# A minibinder against a euryarchaeal thioesterase domain-containing protein

A histidine on a β-strand was the most distinctive residue of this site, offering a ring that could both pack and hydrogen-bond. It belonged to the target, a thioesterase domain-containing protein from Euryarchaeota, whose sequence here may cover only one domain.

Target sequence: MNLFDELSKDKFREFLGVEILEISEGYAKVRGVVKEGYLNFHGTAHGSYLMSLADFAFAIAANSDNIRRAAISIKIDFYKPAYEGDELTAEARVVHGGKRIVFCELKVMRGNDIVAKGEAIAYGKGDKIH

The 71-residue starting binder: SGFSNQTPERFRRFSRALARRLGVPEALAAALRRALDNADGGGPVDYSAYPEDTQREARALFARLDRIFDQ

Computed backbone of the complex, before any changes:
């Protein structure tokens, strides 16, 4: 099993039906649709779903150099609501990383509109994934 | 080492985020982060250039991070 196969293992992502569009070193992009079950009581996309999209991309990007890391902080700011049927993409990009700690910028988009932006930190002990 | 260059503004922003996560002053988080940005993955983090109290605090903080990672 190669690194891509390992990075693609996420049962929560699979449960939500979120697709991986791209994996490269320090970068990942995922795609999800806002389904009815993902709505908050206001009738818009639940903030946790939007954060989950960013987190799926983050987890992949933060481990893409084959060093095993776990999230220790994720921050998301919400800019616009999303609605049932909307197709969203989330991107994570490592903007700084050493052997053990990496920092990512995150964004969630609907087309060219920013829905959410964030930052995340992942930490590891230097162990290889594969 | 692994990933792309960081601007001074990004360094400060993420050091502040790390400081908040760890519950320490930003200056300490920035110093510890520089020590963590070493070239040798998995090896001991070198913070020997800092005062003894800072070194003790760093060891405690990384022990906490390791517990989170091992969950």

That histidine, H96, shared the target's strands with I101, F103, I121 and Y123, while its loops carried the basic K99, R100 and K125. Every structure below, and every rise, fall or tie in rank, was estimated by computation rather than measured. Each mutant was made from the running best and compared with it, and its substitutions were kept only if it ranked higher.

1. F14N, in the binder's first helix, ranked about level with the start. Neither design could be placed reliably on the target, so there were no contacts by which to judge this exchange of a ring for a small amide.

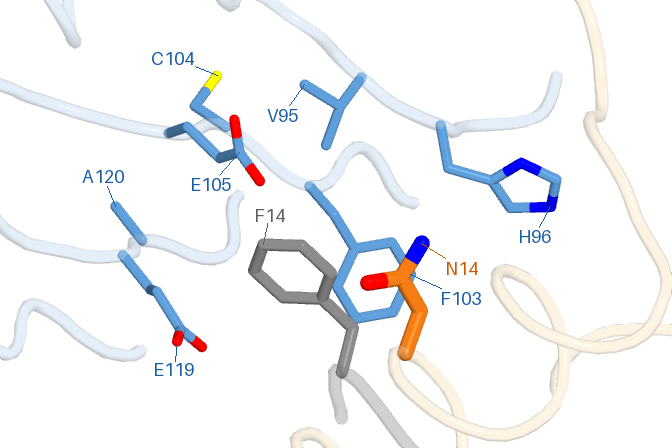
Binder F14N near target H96, F103 and E105, with the old side chain gray, the new one orange and target residues blue. The close-ups each come from a single predicted structure, whose polar contacts are dashed; the description keeps to bonds found in a majority of the models.

2. R10S, also in helix 1, ranked higher and became the running best. The binder now had a defined pose, with its serine lying against target H96 and hydrogen-bonding to that residue and to the backbone of target V95. A short polar side chain probably fitted closer to the strand than arginine could.

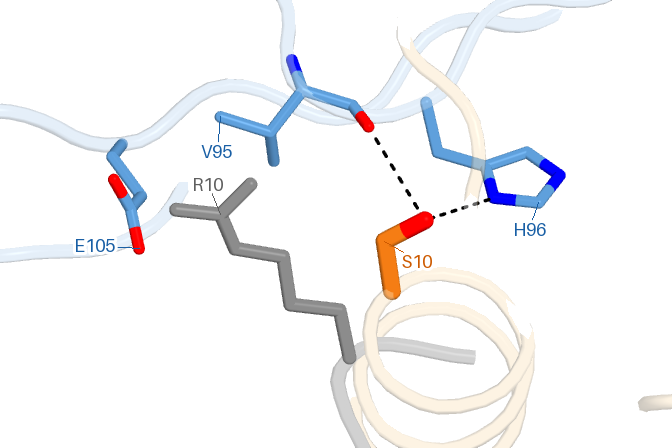
Binder R10S beside target V95, H96 and E105.

3. With Q6L, in the loop before helix 1, the mutant ranked far lower. Glutamine had rested on target H96 and hydrogen-bonded to it and to the backbone of target G97. Leucine's side chain could form no such bonds, and no reliable pose remained, suggesting that the amide had helped to position the binder.

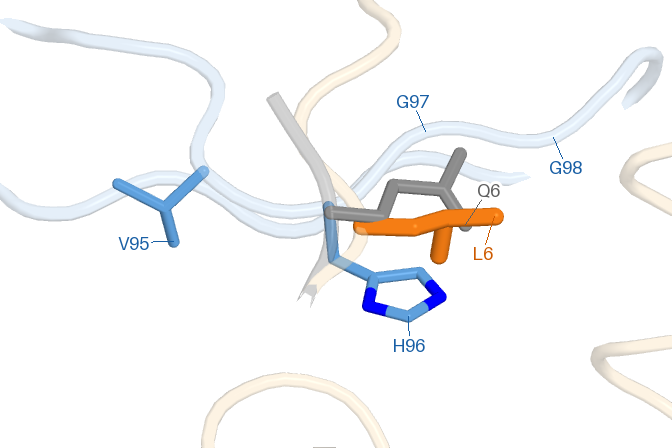
Binder Q6L overlaid on the earlier design's pose, with target V95, H96, G97 and G98.

4. F69A, in helix 3, left the rank essentially unchanged. The ring had covered target R68 to A70 and Y123 to K125, whereas alanine reached only Y123 and K125. Binder R20 also lost its salt bridge to target E119. The ring's broad footprint was apparently dispensable.

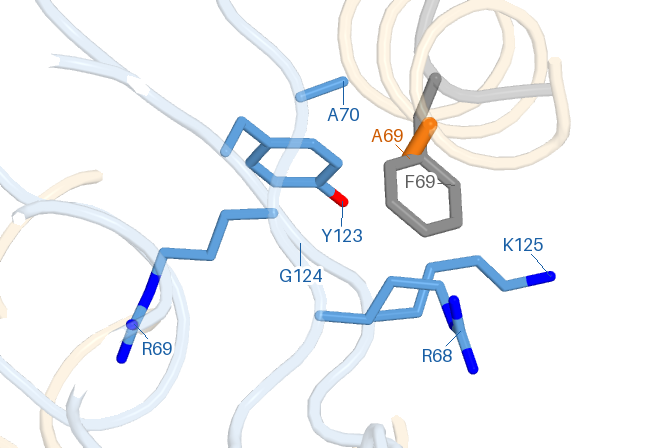
Binder F69A with target R69, A70, Y123 and K125.

5. The helix 1 substitution L18M ranked on a par with the running best. Leucine had touched target I101 and I121, and methionine kept only I101, while the binder's N-terminal loop gained contact with target G97 and G98. Either hydrophobic side chain seemed adequate.

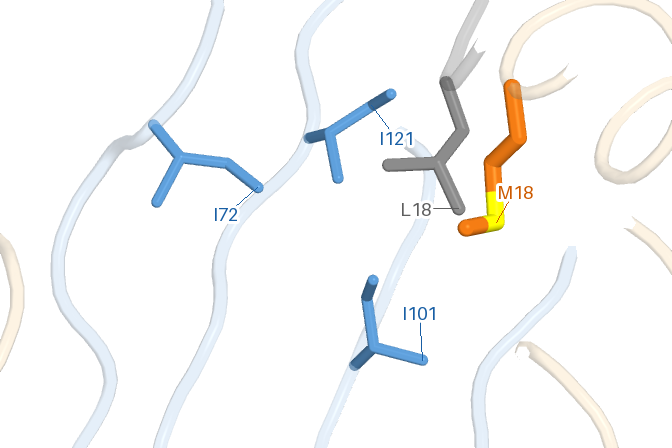
Binder L18M near target I72, I101 and I121.

6. F14D ranked lower. Phenylalanine had lain across target H96, I101, V102, F103 and I121, but aspartate met only H96, and binder S10 and F11 lost their hydrogen bonds to the histidine's strand. The likely cost was putting a carboxylate, which prefers water, against a largely nonpolar patch.

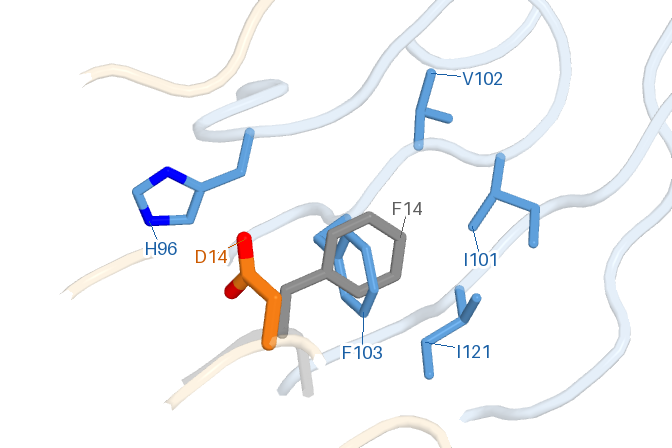
Binder F14D among target H96, I101, F103 and I121.

7. F62Q, in helix 3, ranked far higher and was carried forward. The ring had pressed against target Y123, whereas glutamine only grazed Y123 and R100. Target R100 also exchanged a salt bridge with binder D66 for a hydrogen bond to the backbone of binder G41. Removing the ring may have relieved crowding and let that binder loop settle.

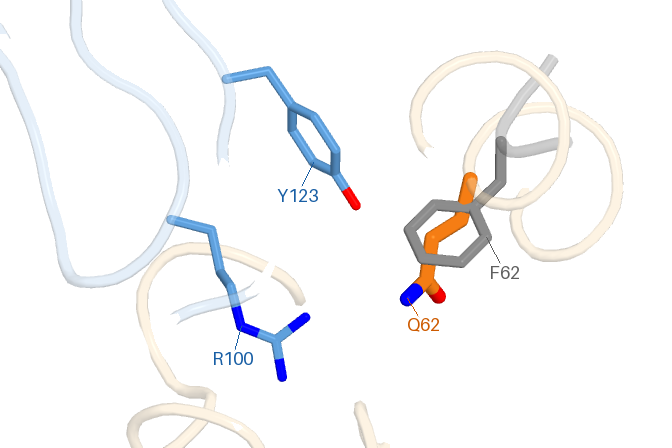
Binder F62Q beside target R100 and Y123.

8. Together, T7M, F14M and L18E ranked far lower. Binder loop position 7 lost its faint contact with target H96, and M14 kept only target F103. Binder E18 left target I101 and I121 for F103 and a hydrogen bond to H96. The pose shifted, and binder Q6 lost its hold on target H96 and G97. A charge in place of leucine was a plausible cause, though this mutant did not isolate it.

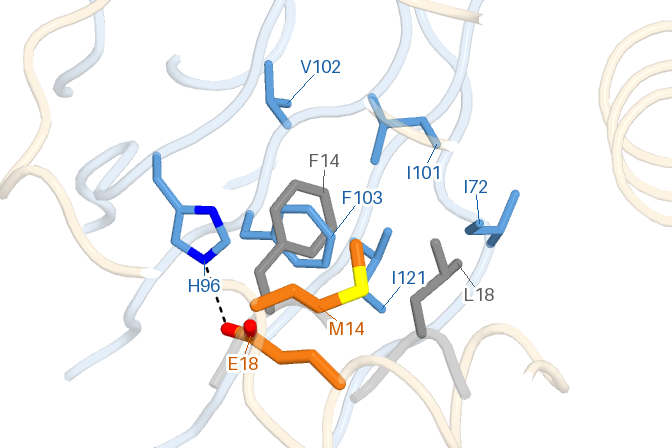
Binder F14M and L18E with target H96, I101, F103 and I121.

9. G42P, in the loop after helix 2, ranked higher and joined the running best. Glycine had skimmed target R100, K125 and G126, while proline sat against G126. Stiffening the loop perhaps outweighed the loss of binder Q6's hydrogen bond to target H96 and of binder R21's packing against target I72.

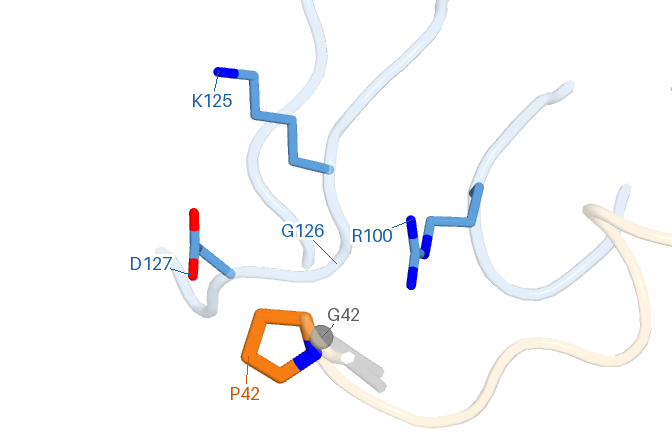
Binder G42P near target R100, K125 and G126.

10. On its own, F14M ranked about the same as the running best. Methionine retained target H96 and F103 but gave up I101, V102 and I121. This made it unlikely that F14M alone had caused the fall of mutant 8.

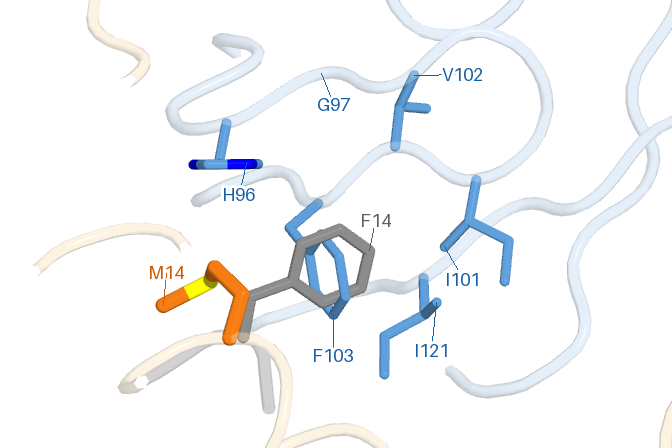
Binder F14M among target H96, I101, F103 and I121.

11. D37E, in helix 2, made no real difference to the rank. Aspartate had contacted target G98. The longer glutamate also reached target G97, hydrogen-bonded to H96 and paired its backbone with that of K99, while binder L36 and V45 gained contacts with target R100. Why these additions brought no benefit was unclear.

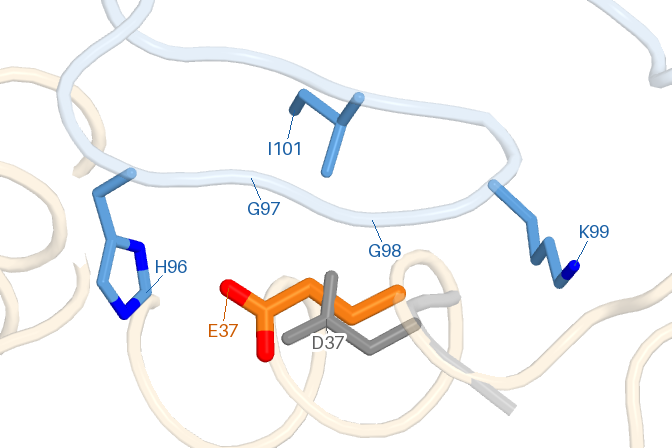
Binder D37E alongside target H96, G97, G98 and K99.

12. The mutant combining Q6H, F14L and P42G ranked lower. Binder H6 still touched target H96 but lacked glutamine's hydrogen bond to the G97 backbone. Binder L14 kept only target H96 and F103, and G42 merely brushed the target loop where proline had rested. Reversing G42P probably contributed, given mutant 9, but the shares could not be separated.

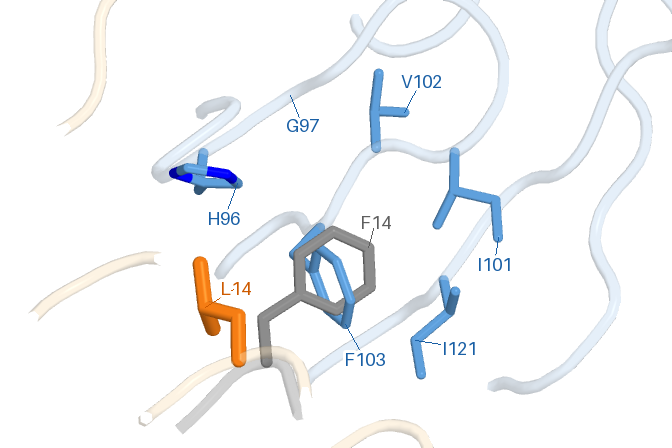
Binder F14L with target H96, I101, F103 and I121.

13. F11E, A39G and P42A together roughly tied with the running best. In helix 1, binder E11 stayed against target H96 and added a backbone hydrogen bond to it. In the loop, binder G39 let go of target R100, and A42 traded target G126 for a light touch on R100. New hydrogen bonds from binder Q6 and D37 may have offset the losses.

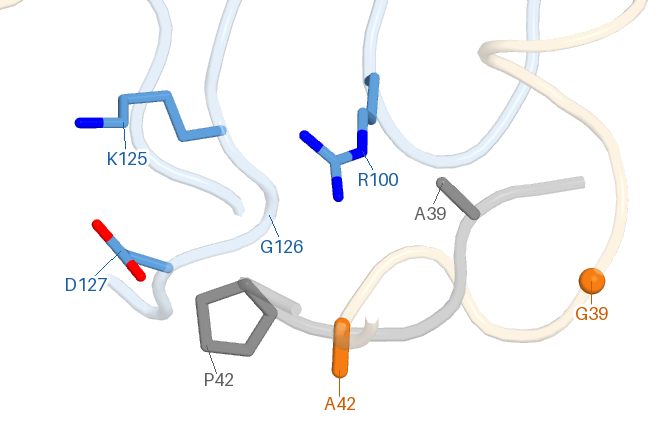
Binder P42A and A39G near target R100, K125 and G126.

14. F11L ranked neither clearly higher nor lower. Leucine leaned on target H96 as phenylalanine had, so an aromatic ring seemed unnecessary here. The histidine gained a hydrogen bond from binder D37 and lost those from binder S10 and R33.

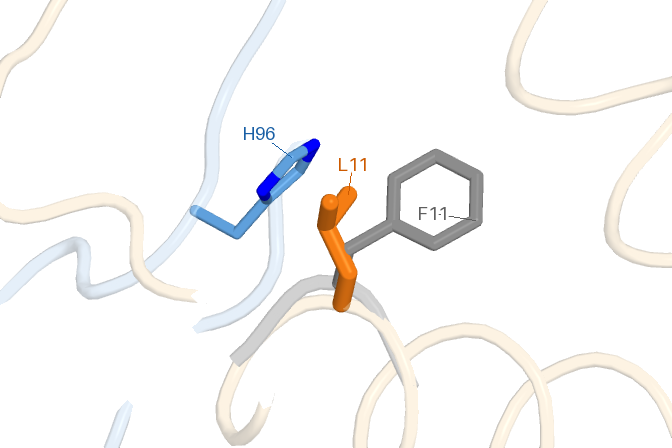
Binder F11L beside target H96.

15. Q62W ranked far lower. Tryptophan packed against target Y123, which glutamine had scarcely reached. The contacts alone did not explain so large a fall, but both aromatic residues tried here ranked far below glutamine, suggesting that bulky rings fitted poorly beside target R100 and Y123.

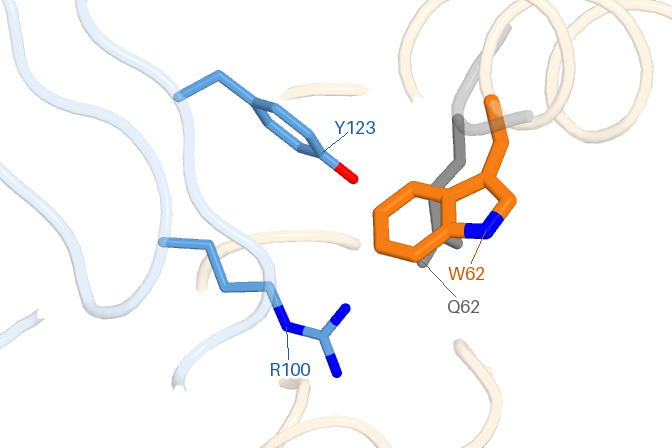
Binder Q62W with target R100 and Y123.

16. With R33V, D40E and F69I, the mutant ranked higher and became the running best. In helix 2, valine gave up arginine's hydrogen bond to target H96, which binder D37 now bonded instead. In the loop, binder E40 added a salt bridge to target K99, plausibly through its longer reach. Binder I69 kept target A70 and Y123 to K125 but released R68 and R69. Binder N5 and L36 also gained hydrogen bonds to the target backbone at V94 and R100, respectively. No single substitution could be credited.

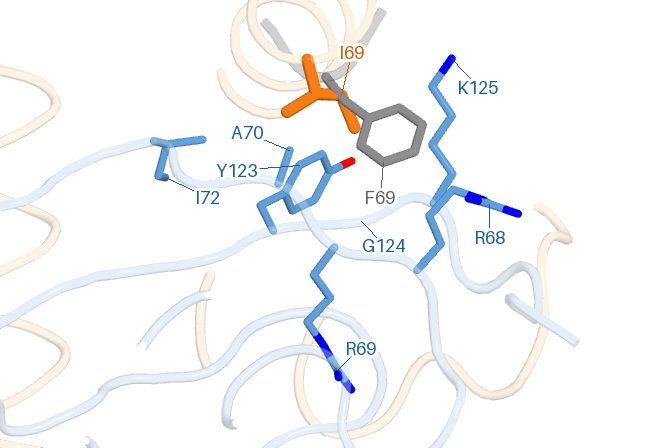
Binder F69I among target R69, A70, Y123 and K125.

17. F14S ranked about level with the running best. Serine kept only target H96 and F103. Binder L18 and V33 gained contact with that phenylalanine, while binder R13 lost it, along with target E105 and a salt bridge to E119. Tolerance of so small and polar a residue suggested that aspartate's problem had been its charge, although the surrounding design had changed since then.

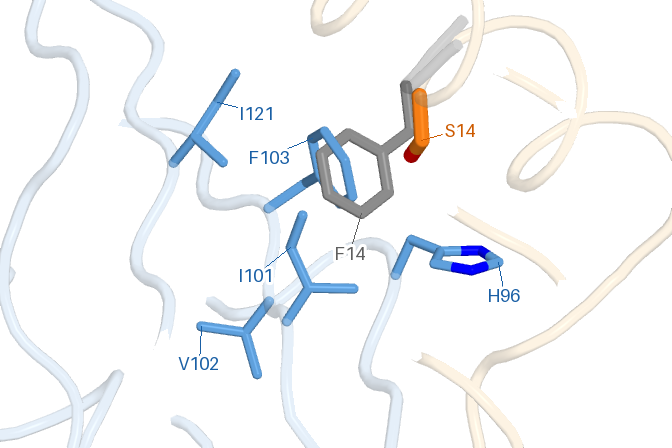
Binder F14S near target H96, I101, F103 and I121.

The best design overall was mutant 16, carrying R10S, R33V, D40E, G42P, F62Q and F69I. It ranked far higher than the start, and its interface was predicted with confidence.

Final sequence: SGFSNQTPESFRRFSRALARRLGVPEALAAALVRALDNAEGPGPVDYSAYPEDTQREARALQARLDRIIDQ

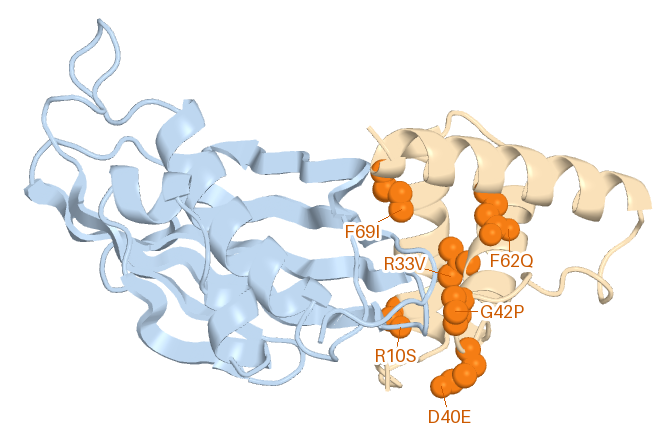
The whole final complex, with the target pale blue, the binder pale orange and the side chains that differ from the start as orange spheres.

Along the target's H96 strand, the predictions favored neutral hydrogen-bonding side chains: glutamine at binder position 6 and a small serine at 10. Binder F14 and L18 covered the nonpolar patch around target I101 and I121, although methionine served at either position and serine at 14. Binder F3 and R13, never varied, added loop packing and salt bridges, respectively.

Around the target's basic loops and Y123, the predictions favored proline over glycine at binder position 42 and glutamine at 62. Valine at 33, glutamate at 40 and isoleucine at 69 were favored as a set. The models argued against leucine at 6, arginine at 10, aspartate at 14, aromatic rings at 62 and, less certainly, glutamate at 18. Suitable size and polarity were better guides to predicted rank than the extent of contact.